A glutamine on a loop of the target hydrogen-bonds to both the side chain and the backbone of a lysine in the starting binder. The target is a DUF5067 domain-containing protein from Bacilli, and the binder is a helical miniprotein of 85 residues. All structures and effects described here come from comparing computed models, not from measurement.

The target sequence is: MATVKILSTEVLEPSKEYFREKPQLVFTYETTNDSKKPLNGTNVWIACFEATQEGTDTINKLEVGMTPQEEKYASYLEHQLDDIKPGGTAKGIMAYDIEDPKAVVTLKATQGLAGKELGEKKIELQ

The starting binder is: QKGELKFIRKFKIKIKKRYRKQMKKVDSDEDREEVYIVFATIMKVPKDKKSIEKVLDKLYRKYKSSGDSEAALEFLDELYKELLQ

Backbone model:
């Protein structure tokens, strides 16, 4: 009932100015509401995506970090928590704190929290 | 608004600690997912106290009315306590 288009994928370095203690993997995206009811793009992303890194003995989920505050991201913050009208589109941004900057990140997509797996994307950090 | 950023940084450090504590208590995958949703949503809120209050109120009303997760309501109560300090 929603379409998510990833617009960019970036790795941001730590920054004292922006209170970033760890590198972050940052996705900018658009959510289109294909349903007949209002939708929140942030809820769609959280329900549909999971980011992990493979450790030696475990698969480690990346923790959501503080949203980047650099000016270039301001437009993605503006409406990301607002309801999207049927047929409407809104931008959003999701940042994950990176634990191992040398490990591949897997972004897994599903049809919802308990839904069908739709695919995976491997993201090289270096 | 540098003073506001300092408050938000301190607040988000505190909610990370509360989140980890709550996740240790939760026994079901459903409750873990709902607590995660609350945590992830709050981490995405812009850098001012009023915006955080609005999102907490919205989330609280959602879980209070639906009854979907007592664990999420407990976590939200802890977040209100941190915000009021």
């Amino acid at each position: 009932m929603a379409t998510v288009k990833i617009l960019s994928t970036e790795v941001l370095e730590p920054s004292k100015e922006y209170f970033r203690e760890k590198p972050q993997l940052v996705f900018t995206y658009e959510t289109t509401n294909d349903s007949k009811k209002p939708l929140n793009g942030t809820n769609v992303w959280i329900a549909c995506f999971e980011a992990t890194q493979e450790g030696t003995d475990t698969i480690n989920k990346l923790e959501v970090g503080m949203t980047p505050q650099e000016e270039k991201y301001a437009s993605y913050l503006e409406h990301q928590l607002d309801d999207i009208k049927p047929g409407g589109t809104a931008k959003g941004i999701m940042a994950y704190d990176i634990e191992d900057p040398k490990a591949v990140v897997t972004l897994k997509a599903t049809q919802g929290l308990a839904g069908k797996e739709l695919g995976e994307k491997k993201i090289e950090l270096q | 608004q540098k003073g506001e950023l300092k408050f938000i940084r301190k607040f988000k450090i505190k909610i990370k600690k509360r989140y980890r504590k709550q996740m240790k208590k939760v026994d079901s995958d459903e409750d873990r997912e709902e607590v995660y949703i609350v945590f992830a949503t709050i981490m995405k809120v812009p850098k001012d106290k009023k915006s955080i209050e609005k999102v907490l109120d919205k989330l609280y009303r959602k879980y209070k009315s639906s009854g979907d997760s007592e664990a999420a309501l407990e976590f939200l109560d802890e977040l209100y306590k941190e915000l009021l300090q």

The glutamine is Gln80, and its partner is Lys44 on the binder's second helix, which also covers the target's hydrophobic Ile46 and Val64. The first helix presents basic side chains to the target's Glu21, Glu63 and Asp97. Each variant is made from, and compared with, the best design so far, called the template.

The first variant is R20W+K44L+V45Y. Binder Arg20 pairs with target Glu63, Lys44 hydrogen-bonds to Tyr29, Thr42, Gln80 and the Ile93 backbone, and Val45 grazes Leu81. The result is a large predicted loss, with no reliable placement of the binder. Removing a salt bridge and the lysine's hydrogen bonds together is a plausible cause.

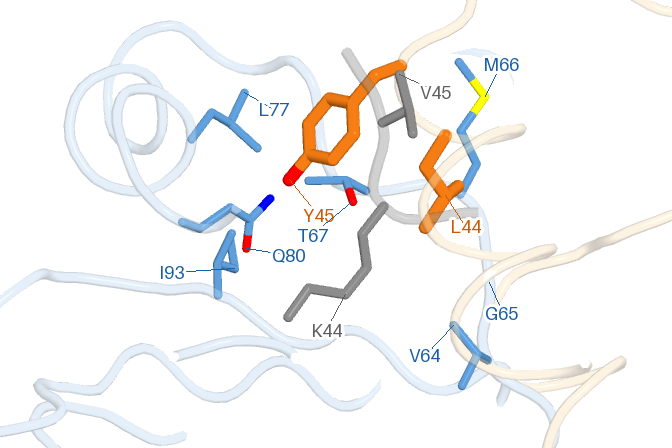
K44L and V45Y overlaid on the template pose near target Thr67, Gln80 and Ile93, with old side chains gray, new ones orange and target residues blue. In every panel, a dashed line is a polar contact in that particular model; the discussion ignores those that don't recur across predictions.

E33I+F39R changes the second helix, where Glu33 rests on target Leu113 and Phe39 on Glu63. A large predicted loss follows, and the complex is no longer well defined. Arginine might seem to suit a neighboring glutamate, but any attraction apparently fails to offset the other changes.

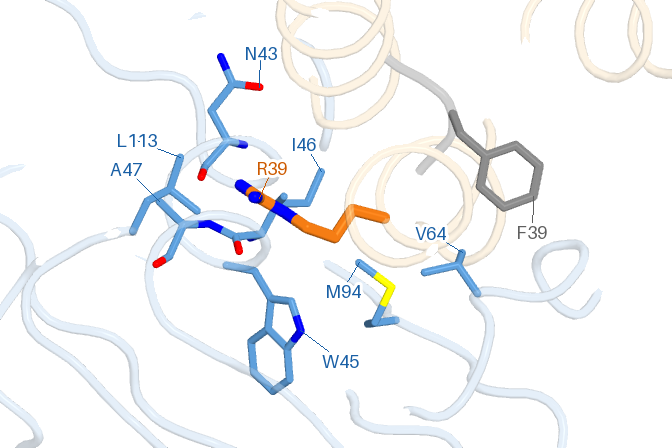
F39R overlaid on the template pose near target Trp45, Ile46 and Val64.

In E33R+A40N+K44D, the old residues meet target Leu113, Ile46 and the polar groups around Gln80, respectively. The predicted loss is large, and no dependable pose emerges. Aspartate cannot donate the lysine's side-chain hydrogen bonds, and asparagine probably suits hydrophobic Ile46 poorly, though the effects cannot be separated.

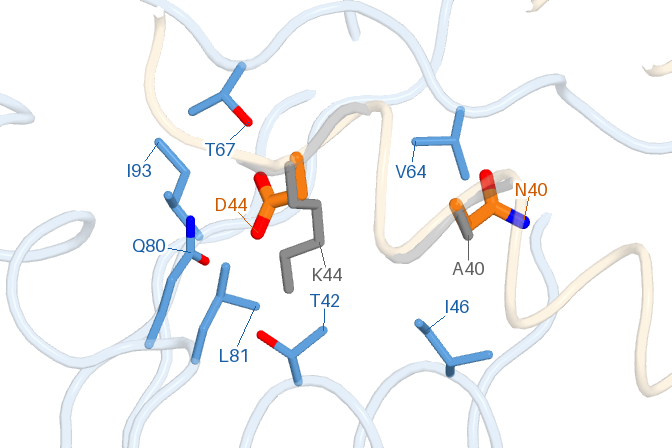
K44D and A40N overlaid on the template pose near target Thr42, Ile46 and Gln80.

M43K+Y63F replaces Met43, which lies on target Val64 and Gly65, and third-helix Tyr63, which has no lasting target contact. This gives a large predicted loss and leaves the binder's position uncertain. A charge set against valine may be costly to strip of water.

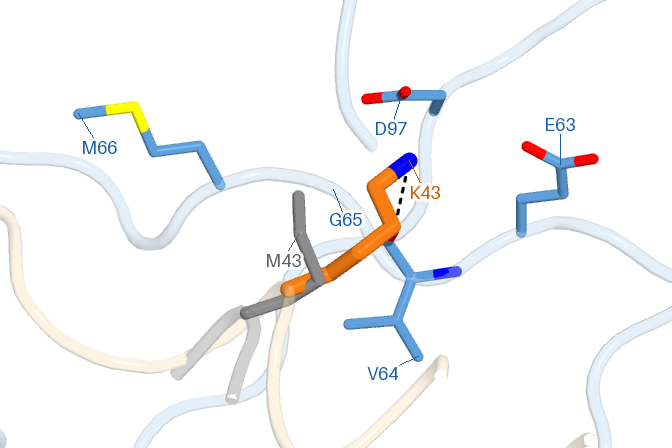
M43K beside target Glu63, Val64 and Gly65.

Y36W+F39N alters two second-helix aromatics: Tyr36, against target Ile46 and Val64, and Phe39, against Glu63. It brings a large predicted loss, with no settled arrangement of the chains. Enlarging one ring and removing the other may spoil the fit of this helical face.

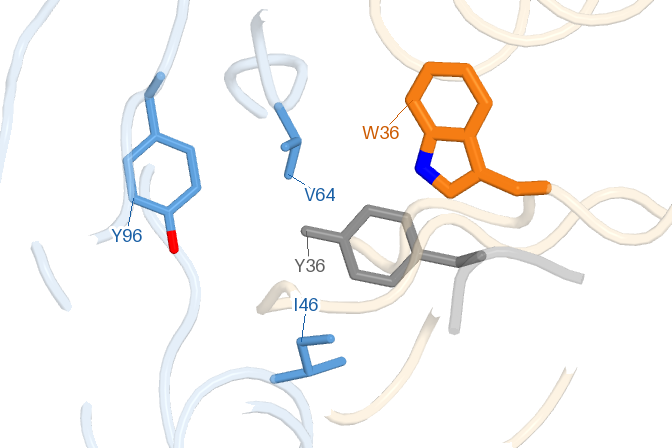
Y36W overlaid on the template pose near target Ile46, Val64 and Tyr96.

With Y19Q+V55L, the replacements fall on first-helix Tyr19 and third-helix Val55, which only brush target Glu63 and Leu81. The variant suffers a large predicted loss and cannot be placed reliably. Such light contacts do not explain the result.

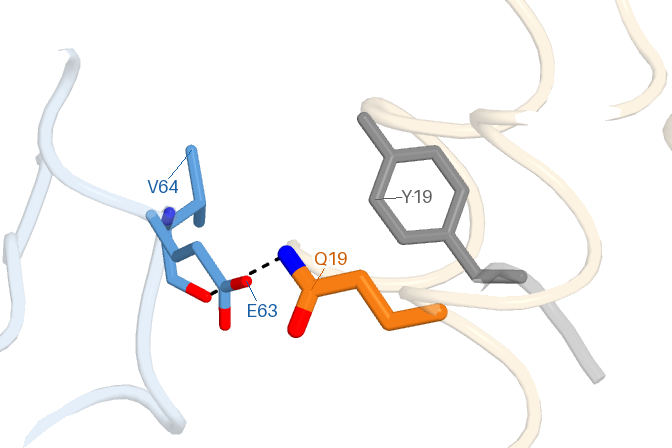
Y19Q near target Glu63 and Val64.

K16Y+V45Y puts tyrosines in place of Lys16, salt-bridged to target Asp97, and Val45, at the edge of target Leu81. The outcome is a large predicted loss without a trustworthy pose. Either the missing charge pair or the added bulk could be responsible.

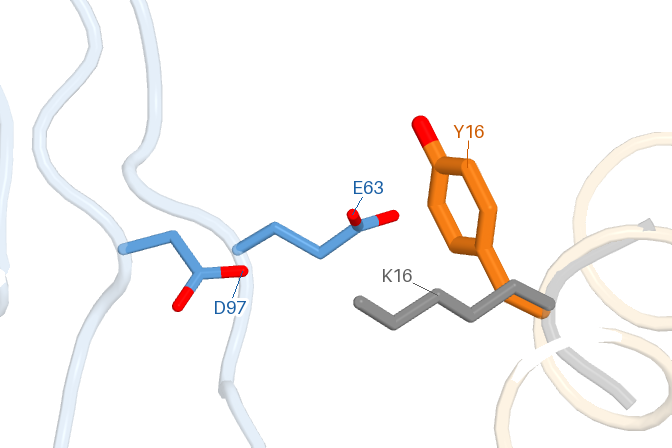
K16Y overlaid on the template pose near target Glu63 and Asp97.

L5Y, still made on the starting design, replaces a first-helix leucine lying against target Phe19. It yields a predicted gain and becomes the template. Tyr5 keeps that contact, perhaps helped by ring-to-ring packing, and the binder shifts. Its Lys16 trades target Asp97 for Glu63, Arg9 settles against Glu21 and Ile37 reaches Ile46, while Arg20 leaves Glu63 and Tyr36 leaves Val64. The benefit may therefore be spread across the interface.

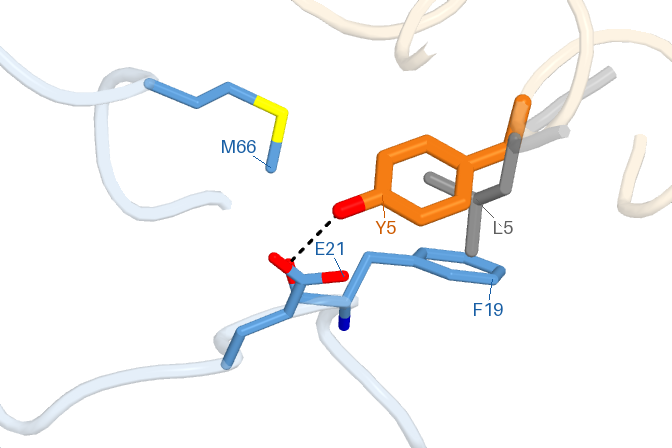
L5Y near target Phe19, Glu21 and Met66, with the old binder overlaid on the new pose.

Next comes K44Q+K47F. Binder Lys44 now lies against target Thr42, Val64 and Met94 and bonds to Thr67, Gln80 and Ile93, while Lys47, in the following loop, touches Phe19 and Met66. The pair produces a predicted loss. In a shifted pose, Gln44 bonds to the target backbone at Gly65 but not Ile93, and Phe47 retains only Met66. Losing the backbone pairing with target Thr67 may contribute.

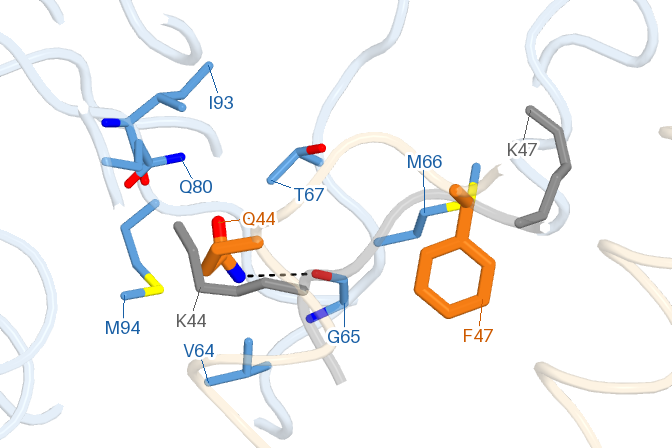
K44Q and K47F near target Gly65, Met66, Thr67 and Met94.

I37L+V45F changes Ile37, which sits on target Ile46, and Val45, now skimming target Met66. A predicted gain results, and both replacements are carried forward. Leu37 spans target Asn43 and Ile46, Phe45 reaches Gln80 and Leu81, and binder Lys58 also meets Leu81. Broader packing probably outweighs the lost contact between binder Pro46 and target Gln69.

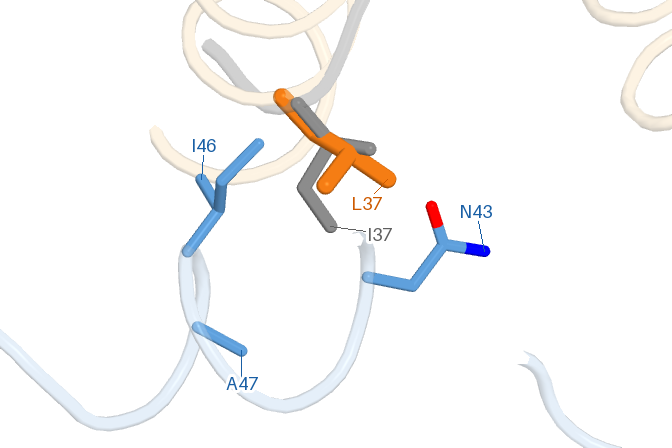
I37L beside target Asn43, Ile46 and Ala47.

K44H+F45L+P46A remodels the end of the second helix. Lys44 bonds to target Thr67, Gln80 and Ile93, Phe45 covers Gln80 and Leu81, and Pro46 scarcely reaches Met66. This is a predicted gain, and all three enter the template. His44 preserves those bonds and adds the target's Gly65 backbone, while Leu45 and Ala46 keep their predecessors' contacts. Binder Thr41 and Lys47 gain hydrogen bonds to Asn43 and Gln69, and Lys58 a salt bridge to Asp83. A rigid polar ring may suit this partly hydrophobic site, but no replacement can be credited alone.

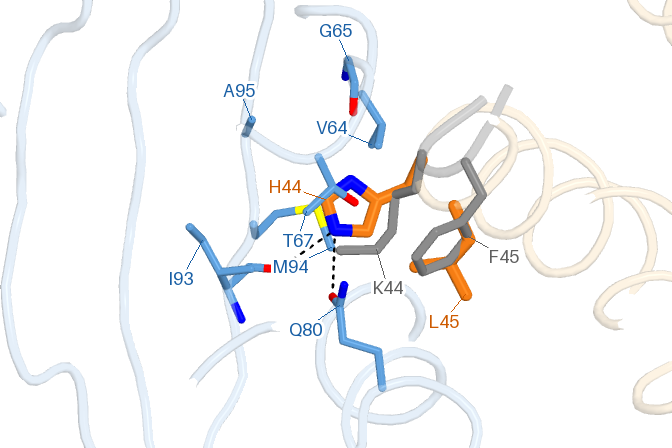
K44H and F45L near target Gly65, Thr67, Gln80 and Ile93.

In Y5L+K12R+V55I, the old Tyr5 contacts target Phe19, first-helix Lys12 grazes Met66, and Val55 rests on Leu81. The variant shows a predicted loss. The new residues keep much the same partners, although binder Lys47 loses its bond to Gln69. Undoing the earlier favorable tyrosine is a likely contributor.

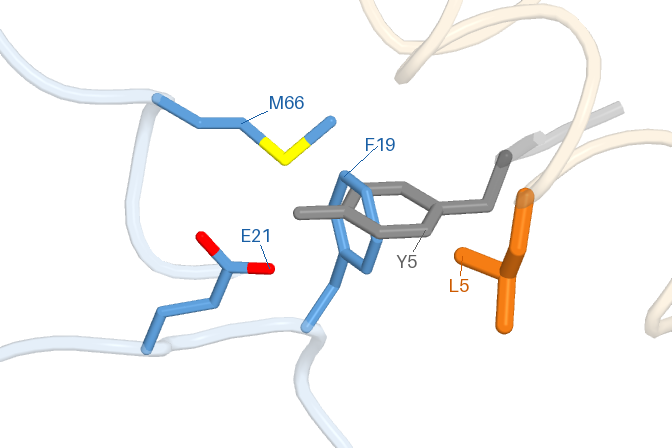
Y5L near target Phe19, Glu21 and Met66.

K2M+Y5F+L37I involves Lys2, near the binder's amino terminus and without a steady partner, Tyr5 on target Phe19, and Leu37 on target Asn43 and Ile46. The prediction is essentially unchanged, so the template stays. Met2 brushes Phe19, Phe5 meets Phe19 and Glu21, and Ile37 adds target Ala47, while binder Glu33 loses its bond to the Ala114 backbone. At position 5 the ring seems to matter more than the hydroxyl.

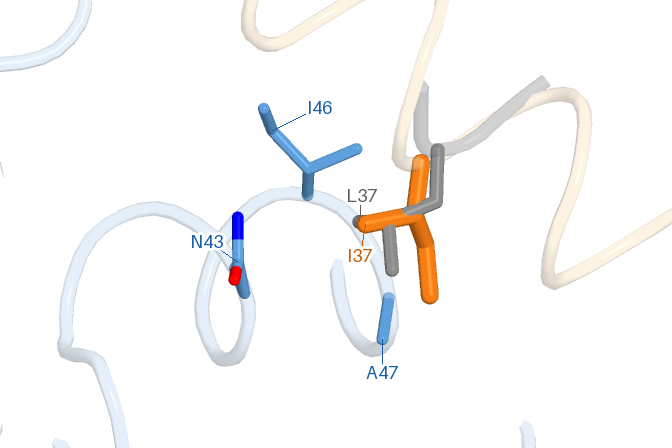
L37I beside target Asn43, Ile46 and Ala47.

R9H replaces the first-helix arginine that forms a salt bridge with target Glu21. On its own it causes a large predicted loss. His9 hardly reaches the glutamate, and is probably too short and too weakly charged to stand in for arginine.

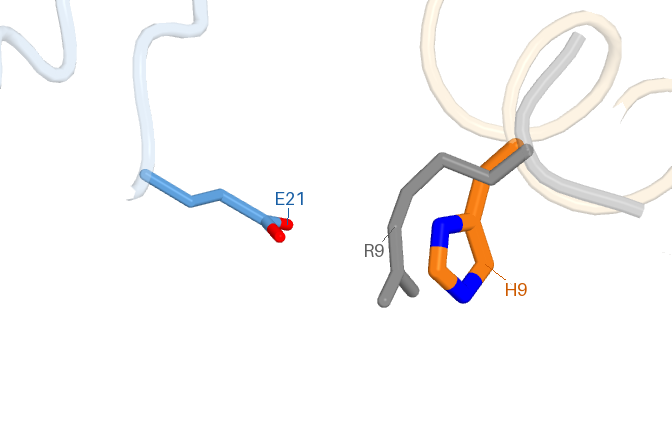
R9H beside target Glu21.

R9L+M43Y+H44L changes the same arginine, along with Met43, now only lightly touching target Val64 to Met66, and the extensively hydrogen-bonded His44. The predicted loss is large. Leu9 has no steady partner, and Tyr43 lies on Val64. Leu44 keeps the packing and the backbone pairing with target Thr67, but cannot make side-chain hydrogen bonds. Since replacing Arg9 alone is already costly, the share due to position 44 is uncertain.

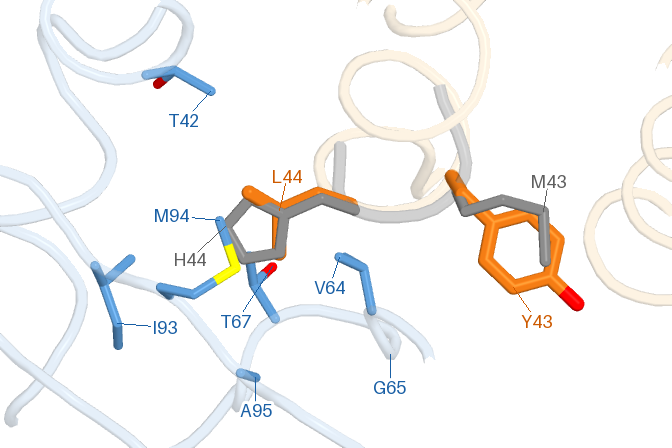
H44L and M43Y near target Val64, Gly65, Thr67 and Met94.

K47Y exchanges the binder loop lysine that hydrogen-bonds to target Gln69. The predicted effect is about neutral, and the template is retained. Tyr47 lies against target Met66 and Gln69, so packing may compensate for the missing bond.

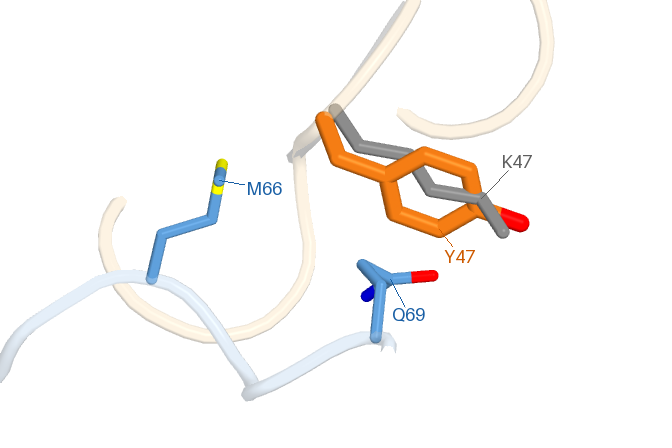
K47Y beside target Met66 and Gln69.

K12L replaces the first-helix lysine that makes glancing contact with target Met66. A large predicted loss ensues, and the binder has no well-defined position. That faint contact does not account for so large an effect.

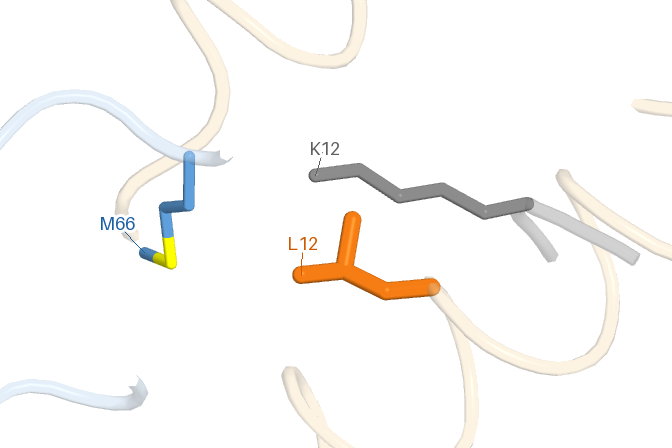
K12L near target Met66.

The best design overall is L5Y+I37L+K44H+V45L+P46A, a large predicted gain over the start, with a confidently modelled interface.

Its sequence is: QKGEYKFIRKFKIKIKKRYRKQMKKVDSDEDREEVYLVFATIMHLAKDKKSIEKVLDKLYRKYKSSGDSEAALEFLDELYKELLQ

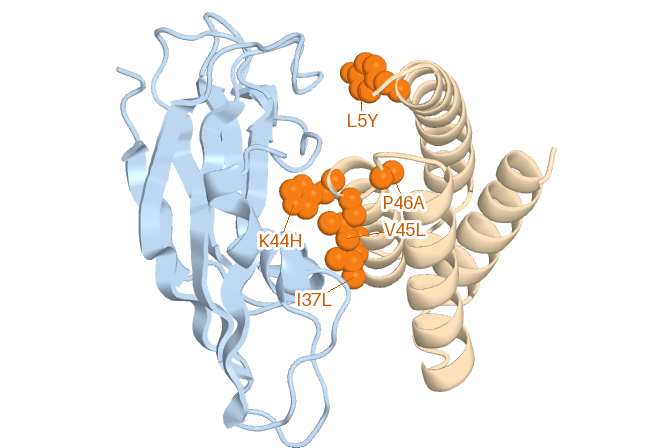
The final complex, with the target pale blue, the binder pale orange and side chains that differ from the start as orange spheres.

The predictions favor a binder whose position 44 both packs against target Val64 and Met94 and hydrogen-bonds to Gly65, Thr67, Gln80 and Ile93, as histidine does. Around it they favor hydrophobic side chains: Tyr36, Ala40 and leucine or isoleucine at 37 over target Ile46, and leucine or phenylalanine at 45 against Leu81. The first helix does best with an aromatic ring at 5 for target Phe19 and arginine at 9 for Glu21. Binder Lys16 and Lys58 supply further charge pairs with Glu63 and Asp83, while position 47 accepts lysine or tyrosine.

The clearest replacements to avoid are histidine at 9 and leucine at 12. Leucine, aspartate or glutamine at 44, lysine at 43 and removal of the ring at 39 also accompany predicted losses, though always alongside other replacements.